# Mutating an antibody Fv against a CSD domain-containing protein

Target, a cold-shock domain (CSD) protein: MATGVVKWWNSEKGYGFIQVDDGSPDIFVHFSGLQTGQNGLEENQKVEFVVSQGTRGAQAVEVRALD

Starting Fv: VH: EVQLVQSGAEVKKPGESLKISCKGSGYTKTYYNIGWVRQMPGKGLEWMGLIYSYDGDTEYSPSFQGQVTISADKSITTAYLQWSSLKASDTAMYYCARIEMTPEEIKLSWGQGTLVTVSS VL: DIVMTQTPLSSPVTLGQPASISCRSSQSLLFSEGVYFLSWLQQRPGQPPRLLIYEASDRASGVPDRFSGSGAGTDFTLKISRVEAEDVGVYYCMQDKEVNYTFGGGTKVEIK

Backbone model:
Amino acid sequence: MATGVVKWWNSEKGYGFIQVDDGSPDIFVHFSGLQTGQNGLEENQKVEFVVSQGTRGAQAVEVRALD
Amino acid sequence: EVQLVQSGAEVKKPGESLKISCKGSGYTKTYYNIGWVRQMPGKGLEWMGLIYSYDGDTEYSPSFQGQVTISADKSITTAYLQWSSLKASDTAMYYCARIEMTPEEIKLSWGQGTLVTVSS
Amino acid sequence: DIVMTQTPLSSPVTLGQPASISCRSSQSLLFSEGVYFLSWLQQRPGQPPRLLIYEASDRASGVPDRFSGSGAGTDFTLKISRVEAEDVGVYYCMQDKEVNYTFGGGTKVEIK
């Protein structure tokens, strides 16, 4: 499990980017990568996630908000 | 902006080995994939496979599995396409392409191409 | 593999007139609600391909607005509202919904 902060989220397209806490490159997240019950993300939201390989680069999956 | 610079044209004989390169320049803050595309003379585009910048793992098109090797340097800024034994049918233009999502748009950047000519 | 079928093979067009290119995929290219992983590429004579349109309808940076993309599911269209001399070349549709990308066979646009 990695952690980060939502840098940007486009609710129309259903995707965004996470700034990773360890300073790794920003990671793409799509709505389909959110855990069940997570209906979207918001800018500055803290999240945890797993990295998976996507067709356009690495992406975050199993994403859930941390409150 | 990312620029991709490929190694120069090659004239080879059947049975020879070859490794061609694709070097990315410019800065990126996201993960990307580097793919290879073949274009035979007068023909369309064919996807060969890619390498992931995240971990250097590779995926090949079924038509190219076992025919070529895709690799990269440690930082995965230079990708390579390699044949252990060239055939005349490998005569083609080879493009590298770099694919990434950015907050603004998809970026799909192409190298200038490497012409490989294999003839006896 | 997702098969991409492109028509016509050749589109000779009078300068300043519209051109329309069709692409059909063997499977839906739906990635998420309203988002289709279908791109259009332009390859001018002697040049590498260039991204024109991504996600069916979004223009890449620097692409003139005379290029437009549309479609959904398995049926997609690229339109050039007024063909200019610089638009001569071969146009390809491409899917990147799966990691094994596939291309249409290409459509040659030329001035008649």

Binder residues carry the prefix H: (heavy chain) or L: (light chain), and unprefixed residues belong to the target. Numbering is sequential along each chain.

The site combined aromatic strand residues (Trp8, Tyr15, Phe17, Phe28, His30) with loops bearing Pro25 and Asp26, and Gly54, Thr55 and Arg56. In the starting model, CDR-H3 lay across most of the aromatics, while both chains surrounded Arg56. All structures and binding effects described here were computed, not measured.

## Round 1: H:Pro103Glu, L:Phe31Tyr, L:Phe37Leu

These three mutations left computed binding about the same, so the starting design stayed.

In CDR-H3, H:Pro103 had rested on Trp8 and Phe17, whereas glutamate formed a salt bridge with Lys7. In CDR-L1, L:Tyr31 preserved the packing against His30, but L:Leu37 hardly reached Arg56, which the phenylalanine ring had covered. Gains and losses may have cancelled.

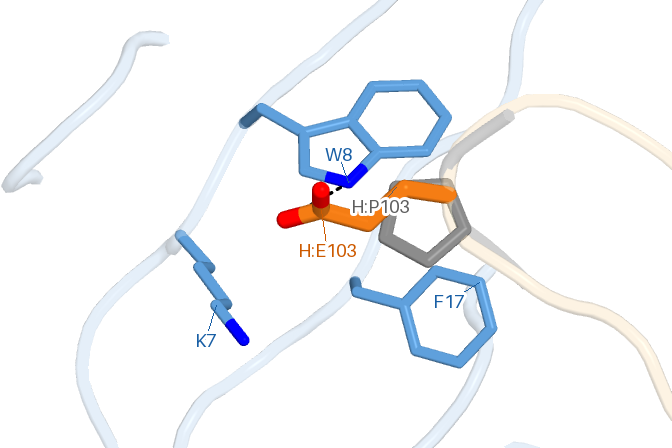
H:Pro103Glu beside Lys7, Trp8 and Phe17, with the old side chain gray, the new one orange and target residues blue. Each close-up shows one of several predicted models, with close polar atoms joined by dashes; some don't hold up in repeat predictions, and the text doesn't count them.

## Round 2: H:Tyr31Met, H:Asn33Thr, H:Tyr54Ile, H:Asp55Gln

This set was predicted to weaken binding and was dropped.

In CDR-H1, H:Asn33 had hydrogen-bonded to the backbone of Gly54 and Thr55, which the shorter threonine did not. H:Met31 exchanged Pro25 for contacts with Asp26 and Ile27. In CDR-H2, H:Ile54 met Pro25 instead of Val51, Gln53 and Ala58, and H:Gln55 lost the bond to Gln53. New hydrogen bonds from H:Tyr52 and H:Asp57 apparently did not compensate.

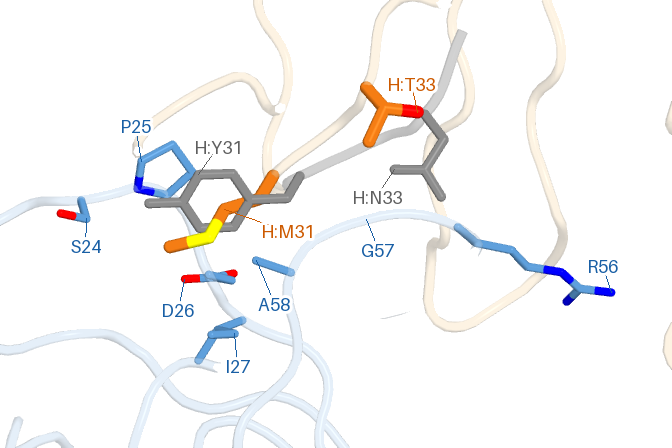
H:Tyr31Met and H:Asn33Thr, with target segments Ser24 to Ile27 and Arg56 to Ala58.

## Round 3: H:Tyr52Phe, H:Pro103Glu, L:Phe31Tyr

Computed binding went up with this trio, which became the best design so far.

H:Glu103 now packed against Trp8, hydrogen-bonded to it and made a backbone bond to Tyr15. Unlike proline, glutamate offers both a backbone NH and an acceptor for an indole NH. L:Tyr31 added a hydrogen bond to Gln59, and H:Phe52 stayed against Gln53 without its hydroxyl. Two mutations were shared with round 1, so the difference lay in adding H:Tyr52Phe, retaining L:Phe37, or both.

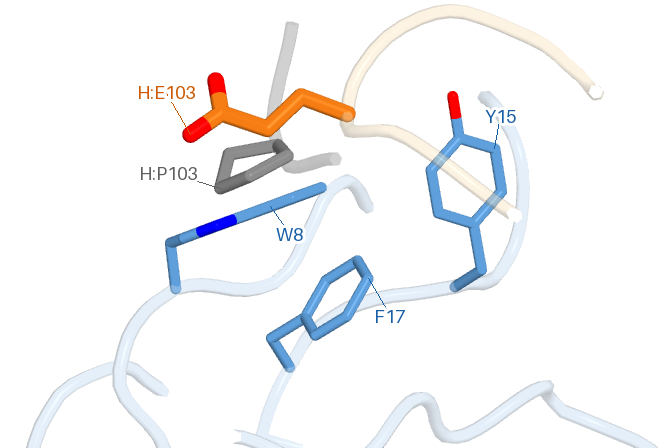
H:Pro103Glu with Trp8, Tyr15 and Phe17.

## Round 4: H:Phe52His, H:Met101Leu, L:Gly34Asn

Predicted affinity was lower than for the round 3 design, which remained in place.

H:His52 added a hydrogen bond to Gln53, H:Leu101 in CDR-H3 touched Phe28 and Arg56 as methionine had, and position L:34 made no lasting contact either way. Light-chain packing around Thr55 and Arg56 was reshuffled, but the contacts did not clearly explain the decline.

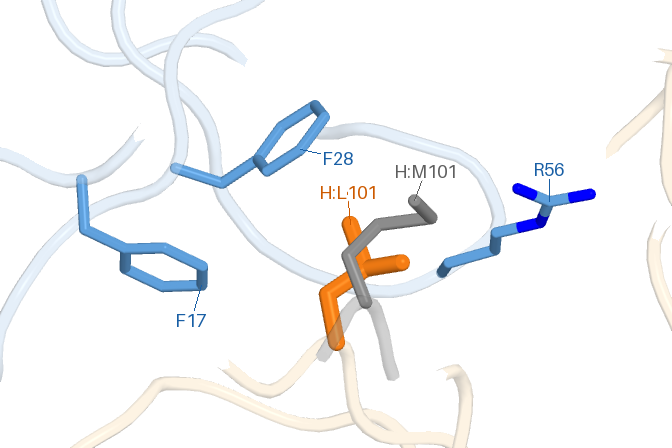
H:Met101Leu near Phe17, Phe28 and Arg56.

## Round 5: H:Glu103Leu, L:Asp96Ala, L:Lys97Glu

The combination was predicted to destabilize the complex greatly and was discarded.

Alanine at L:96, in CDR-L3, kept the backbone bond to Thr55 but removed a salt bridge to Arg56. H:Leu103 lay against Trp8 and Phe17 without glutamate's hydrogen bonds, while L:97 remained at the fringe of Thr55. Depriving Arg56 of a countercharge was a plausible cost, though it was not tested alone.

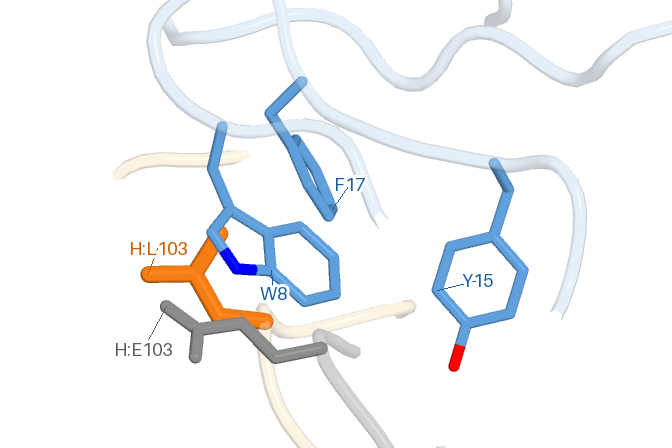
H:Glu103Leu alongside Trp8, Tyr15 and Phe17.

## Round 6: H:Tyr31Gln, H:Glu103Gly, L:Glu98Asp

The predicted effect was negative, and none of the three was kept.

Glycine at H:103 gave up the bonds to Trp8 and Tyr15 and most of the packing, and may also have loosened the loop. H:Gln31 replaced ring packing on Pro25 with a hydrogen bond to its backbone, and also contacted Asp26 and Ile27. L:Asp98, like the glutamate before it, only grazed Thr55.

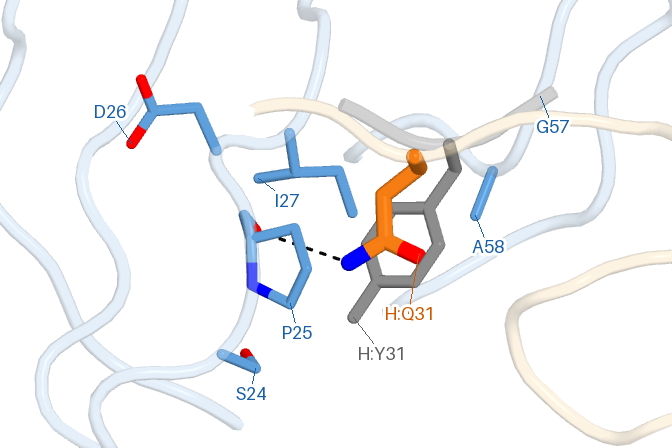
H:Tyr31Gln among Pro25, Asp26, Ile27 and Ala58.

## Round 7: H:Lys29Tyr, L:Phe37Leu, L:Tyr101Lys

Computed binding went down, leaving the round 3 design ahead.

In CDR-H1, H:Tyr29 leaned on Pro25 and lost lysine's backbone pairing with Asp26. L:Leu37 again fell short of Arg56. In CDR-L3, L:Lys101 preserved tyrosine's hydrogen bond to the Thr55 backbone, but L:Asp96 lost its own bond to that residue. The cost may have been spread over both chains.

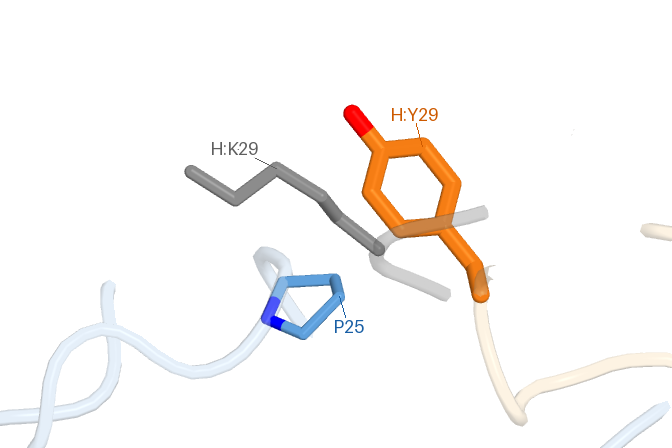
H:Lys29Tyr near Pro25, with the old binder overlaid on the new pose.

## Round 8: H:Phe52His, H:Asp55Asn, H:Ile106Leu, L:Ala60Lys

Together these were predicted to strengthen binding, and all four were carried forward.

H:His52 still packed against Gln53, H:Asn55 still hydrogen-bonded to it, and H:Leu106 in CDR-H3 took over isoleucine's contact with Arg56. Position L:60 in CDR-L2 had no persistent target partner before or after. Neutral polar side chains may suit the Gln53 amide, but H:His52 had also appeared in round 4, and such similar contacts left the gain unexplained.

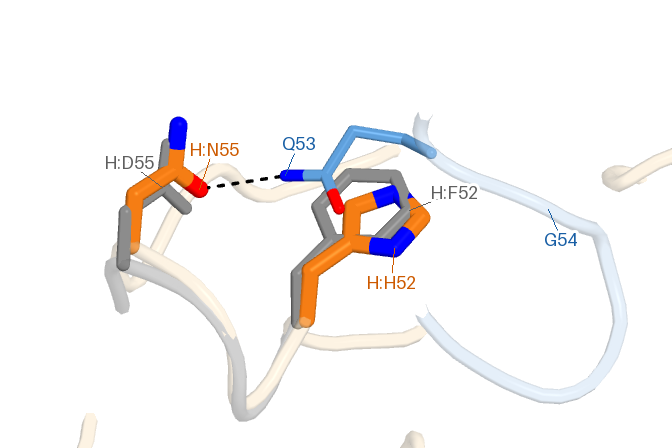
H:Phe52His and H:Asp55Asn beside Gln53 and Gly54.

## Round 9: H:Tyr32Phe, H:Asp57Gln, L:Glu98Asp, L:Tyr101Ser

Predicted affinity was far lower than for the round 8 design, so the set was dropped.

L:Tyr101 had both packed against Thr55 and bonded to its backbone, and the small serine did neither. The other three positions made only glancing contacts before and after. That made the missing ring the likeliest cause, although L:Glu55 also stopped packing against Arg56.

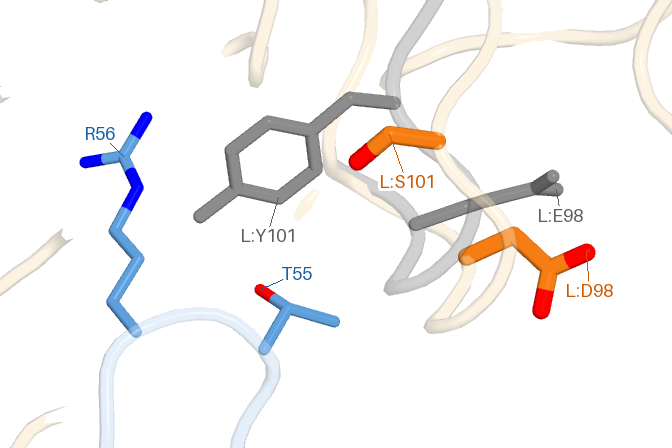
L:Tyr101Ser and L:Glu98Asp with Thr55 and Arg56.

## Round 10: H:Met101Leu, L:Gly34Asn, L:Phe37Leu

Computed binding was essentially unchanged, and the best design so far stood.

H:Leu101 kept Phe28 and traded Tyr15 for Arg56, while L:Asn34 merely brushed Glu12. Arg56 lost packing from positions L:37, L:55 and H:106. New contacts from L:Tyr31 to Phe28 and His30, and from L:Ser32 to Lys13, may have offset that loss.

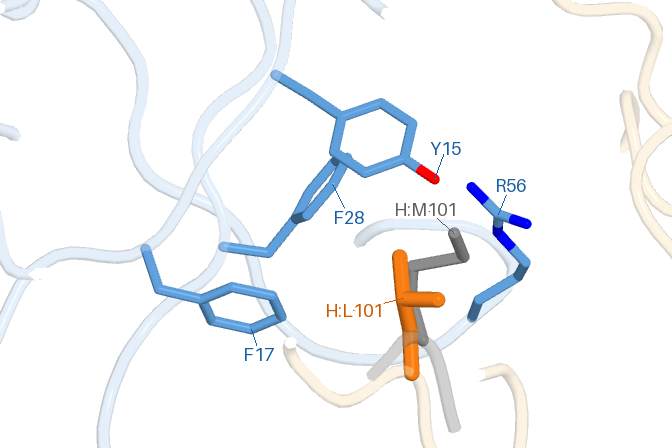
H:Met101Leu among Tyr15, Phe17, Phe28 and Arg56.

## Round 11: H:Asn33Leu, H:Ile99Glu, H:Thr102Leu

These mutations were predicted to weaken binding sharply and were not retained.

The Fv adopted a different pose. H:Leu33, lacking an amide, lost the bonds to Gly54 and Thr55. In CDR-H3, H:Glu99 paired with Lys13 where isoleucine had packed against Arg56, and H:Leu102 lost threonine's faint contact with Tyr15 and Phe17. Removing two holds on the same target loop probably let the binder shift.

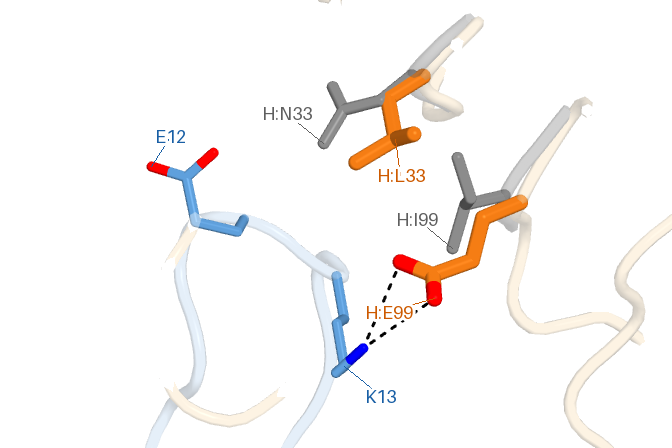
H:Asn33Leu and H:Ile99Glu near Glu12 and Lys13, with the old binder overlaid on the new pose.

## Round 12: H:Lys29Arg, L:Ser32Phe, L:Asp96Trp, L:Tyr101Asp

The predicted effect was strongly negative, so the round 8 design stayed.

L:Trp96 packed against Arg56 but could not replace the salt bridge, and L:Asp101 let go of Thr55. L:Phe32 exchanged a hydrogen bond to His30 for packing on the target's Lys13, Gly14 and Phe31. H:Arg29 preserved the backbone bond to Asp26. As in rounds 5 and 9, a large decline accompanied lost CDR-L3 contacts.

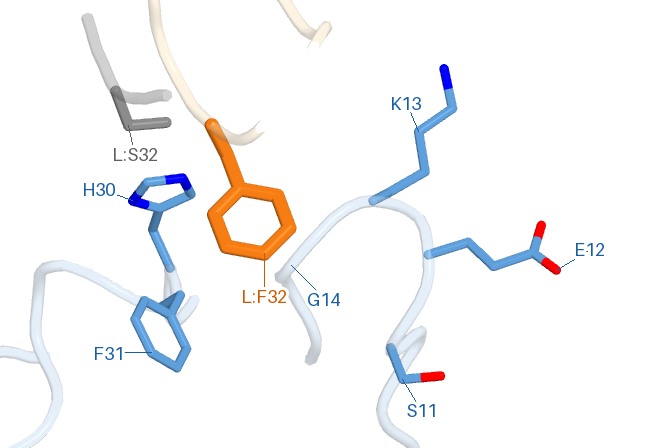
L:Ser32Phe with target residues Lys13, Gly14, His30 and Phe31.

## Round 13: H:Lys29Leu, H:Met101Gln, H:Glu103Pro

This trio was predicted to destabilize the complex and was set aside.

Restoring H:Pro103 kept the packing on Trp8 and Phe17 and removed a negative charge near Asp26, but sacrificed the Tyr15 backbone bond and a Lys7 salt bridge. H:Leu29, like tyrosine earlier, swapped the Asp26 bond for Pro25 packing. H:Gln101 left Tyr15 and gained a hydrogen bond to Arg56, seemingly too little in return.

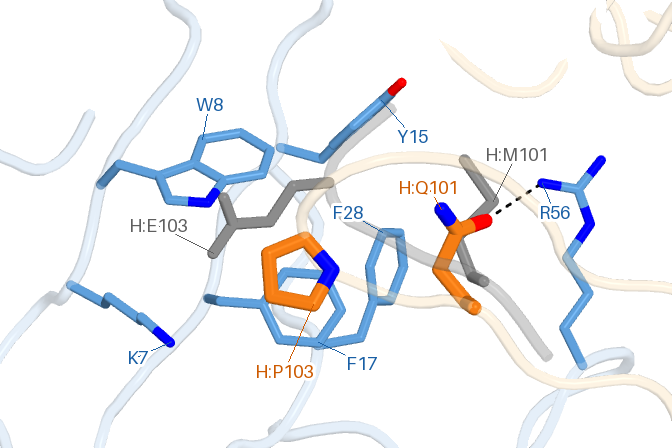
H:Glu103Pro and H:Met101Gln with Lys7, Trp8, Tyr15, Phe17, Phe28 and Arg56.

## Round 14: H:Thr30Trp, H:His52Asn, L:Tyr31Gln

Computed binding went down, and the best design so far was unchanged.

H:Thr30 had sat against Phe17, whereas the bulky tryptophan lay on Pro25. Its neighbour H:Lys29 lost the Asp26 bond, suggesting that CDR-H1 had been displaced. H:Asn52 gained a hydrogen bond to Gln53 as H:Asn55 lost one. L:Gln31 kept His30 but no longer bonded to Gln59.

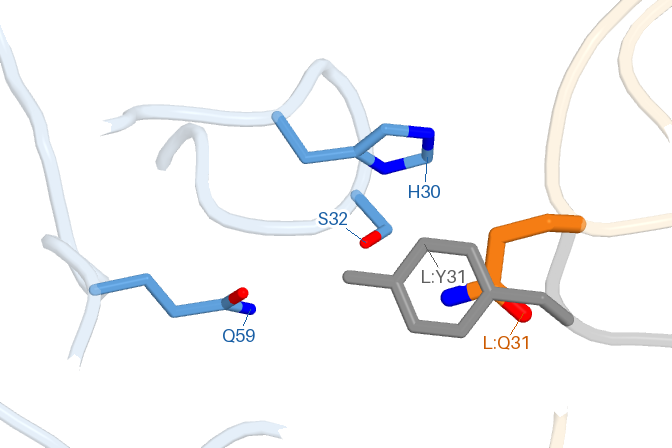
L:Tyr31Gln near target residues His30, Ser32 and Gln59.

## Round 15: L:Tyr31Thr, L:Phe37Tyr, L:Tyr101Phe

Predicted affinity was higher than for the round 8 design, and all three were kept.

L:Tyr37 maintained a ring against Arg56, a good match for a flat, cationic group. L:Phe101 lost its hydrogen bond yet still packed on Thr55, suggesting that the ring mattered more than the hydroxyl. L:Thr31 released His30 and Gln59, and L:Glu33 packed against His30 instead. H:Thr102 and H:Glu104 gained backbone bonds to Tyr15 and Lys13 respectively, so part of the benefit may have been indirect.

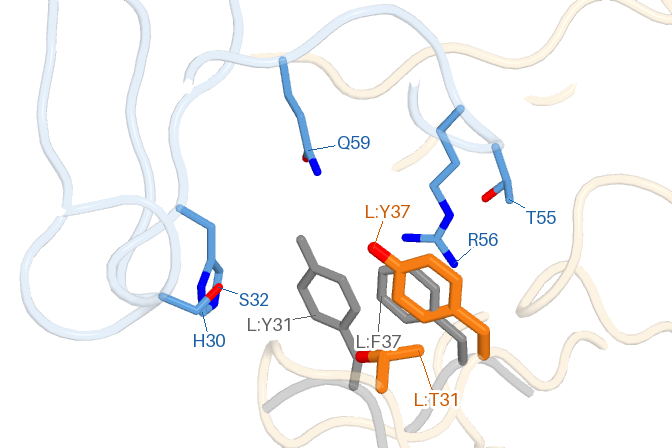
L:Phe37Tyr and L:Tyr31Thr with His30, Thr55, Arg56 and Gln59.

## The final design

Round 15 gave the best design overall: VH: EVQLVQSGAEVKKPGESLKISCKGSGYTKTYYNIGWVRQMPGKGLEWMGLIHSYNGDTEYSPSFQGQVTISADKSITTAYLQWSSLKASDTAMYYCARIEMTEEELKLSWGQGTLVTVSS VL: DIVMTQTPLSSPVTLGQPASISCRSSQSLLTSEGVYYLSWLQQRPGQPPRLLIYEASDRKSGVPDRFSGSGAGTDFTLKISRVEAEDVGVYYCMQDKEVNFTFGGGTKVEIK

Its predicted binding was far stronger than that of the starting Fv. It carried H:Tyr52His, H:Asp55Asn, H:Pro103Glu, H:Ile106Leu, L:Phe31Thr, L:Phe37Tyr, L:Ala60Lys and L:Tyr101Phe.

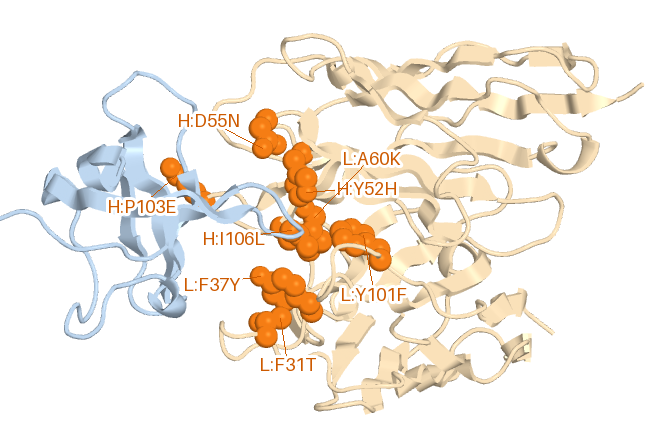
The final complex, with the target pale blue, the binder pale orange and side chains changed from the start as orange spheres.

## What this target wants

Because mutations always came in groups, preferences at single positions are inferences.

Above all, the predictions favored a firm hold on Gly54, Thr55 and Arg56. That meant an amide at H:33 for the loop backbone, an aromatic ring at L:101 for Thr55, and acids at L:96 and L:55 for Arg56. Aliphatic side chains at H:99 and H:106 and a ring at L:37 completed the arginine's surroundings, although leucine at L:37 was tolerated in some combinations.

On the aromatic face, they favored glutamate at H:103, combining Trp8 packing with a backbone bond to Tyr15, and no tested replacement improved on H:Met101 against Phe28. Around Gln53, the preferred set was H:His52, H:Tyr54 and H:Asn55.

The predictions argued against combinations that removed the L:96 charge or the L:101 ring, replaced H:Asn33, put a charge at H:99, or broke the H:29 backbone bond to Asp26 with large hydrophobic residues at H:29 or H:30. Extra contacts elsewhere did not make up for those losses.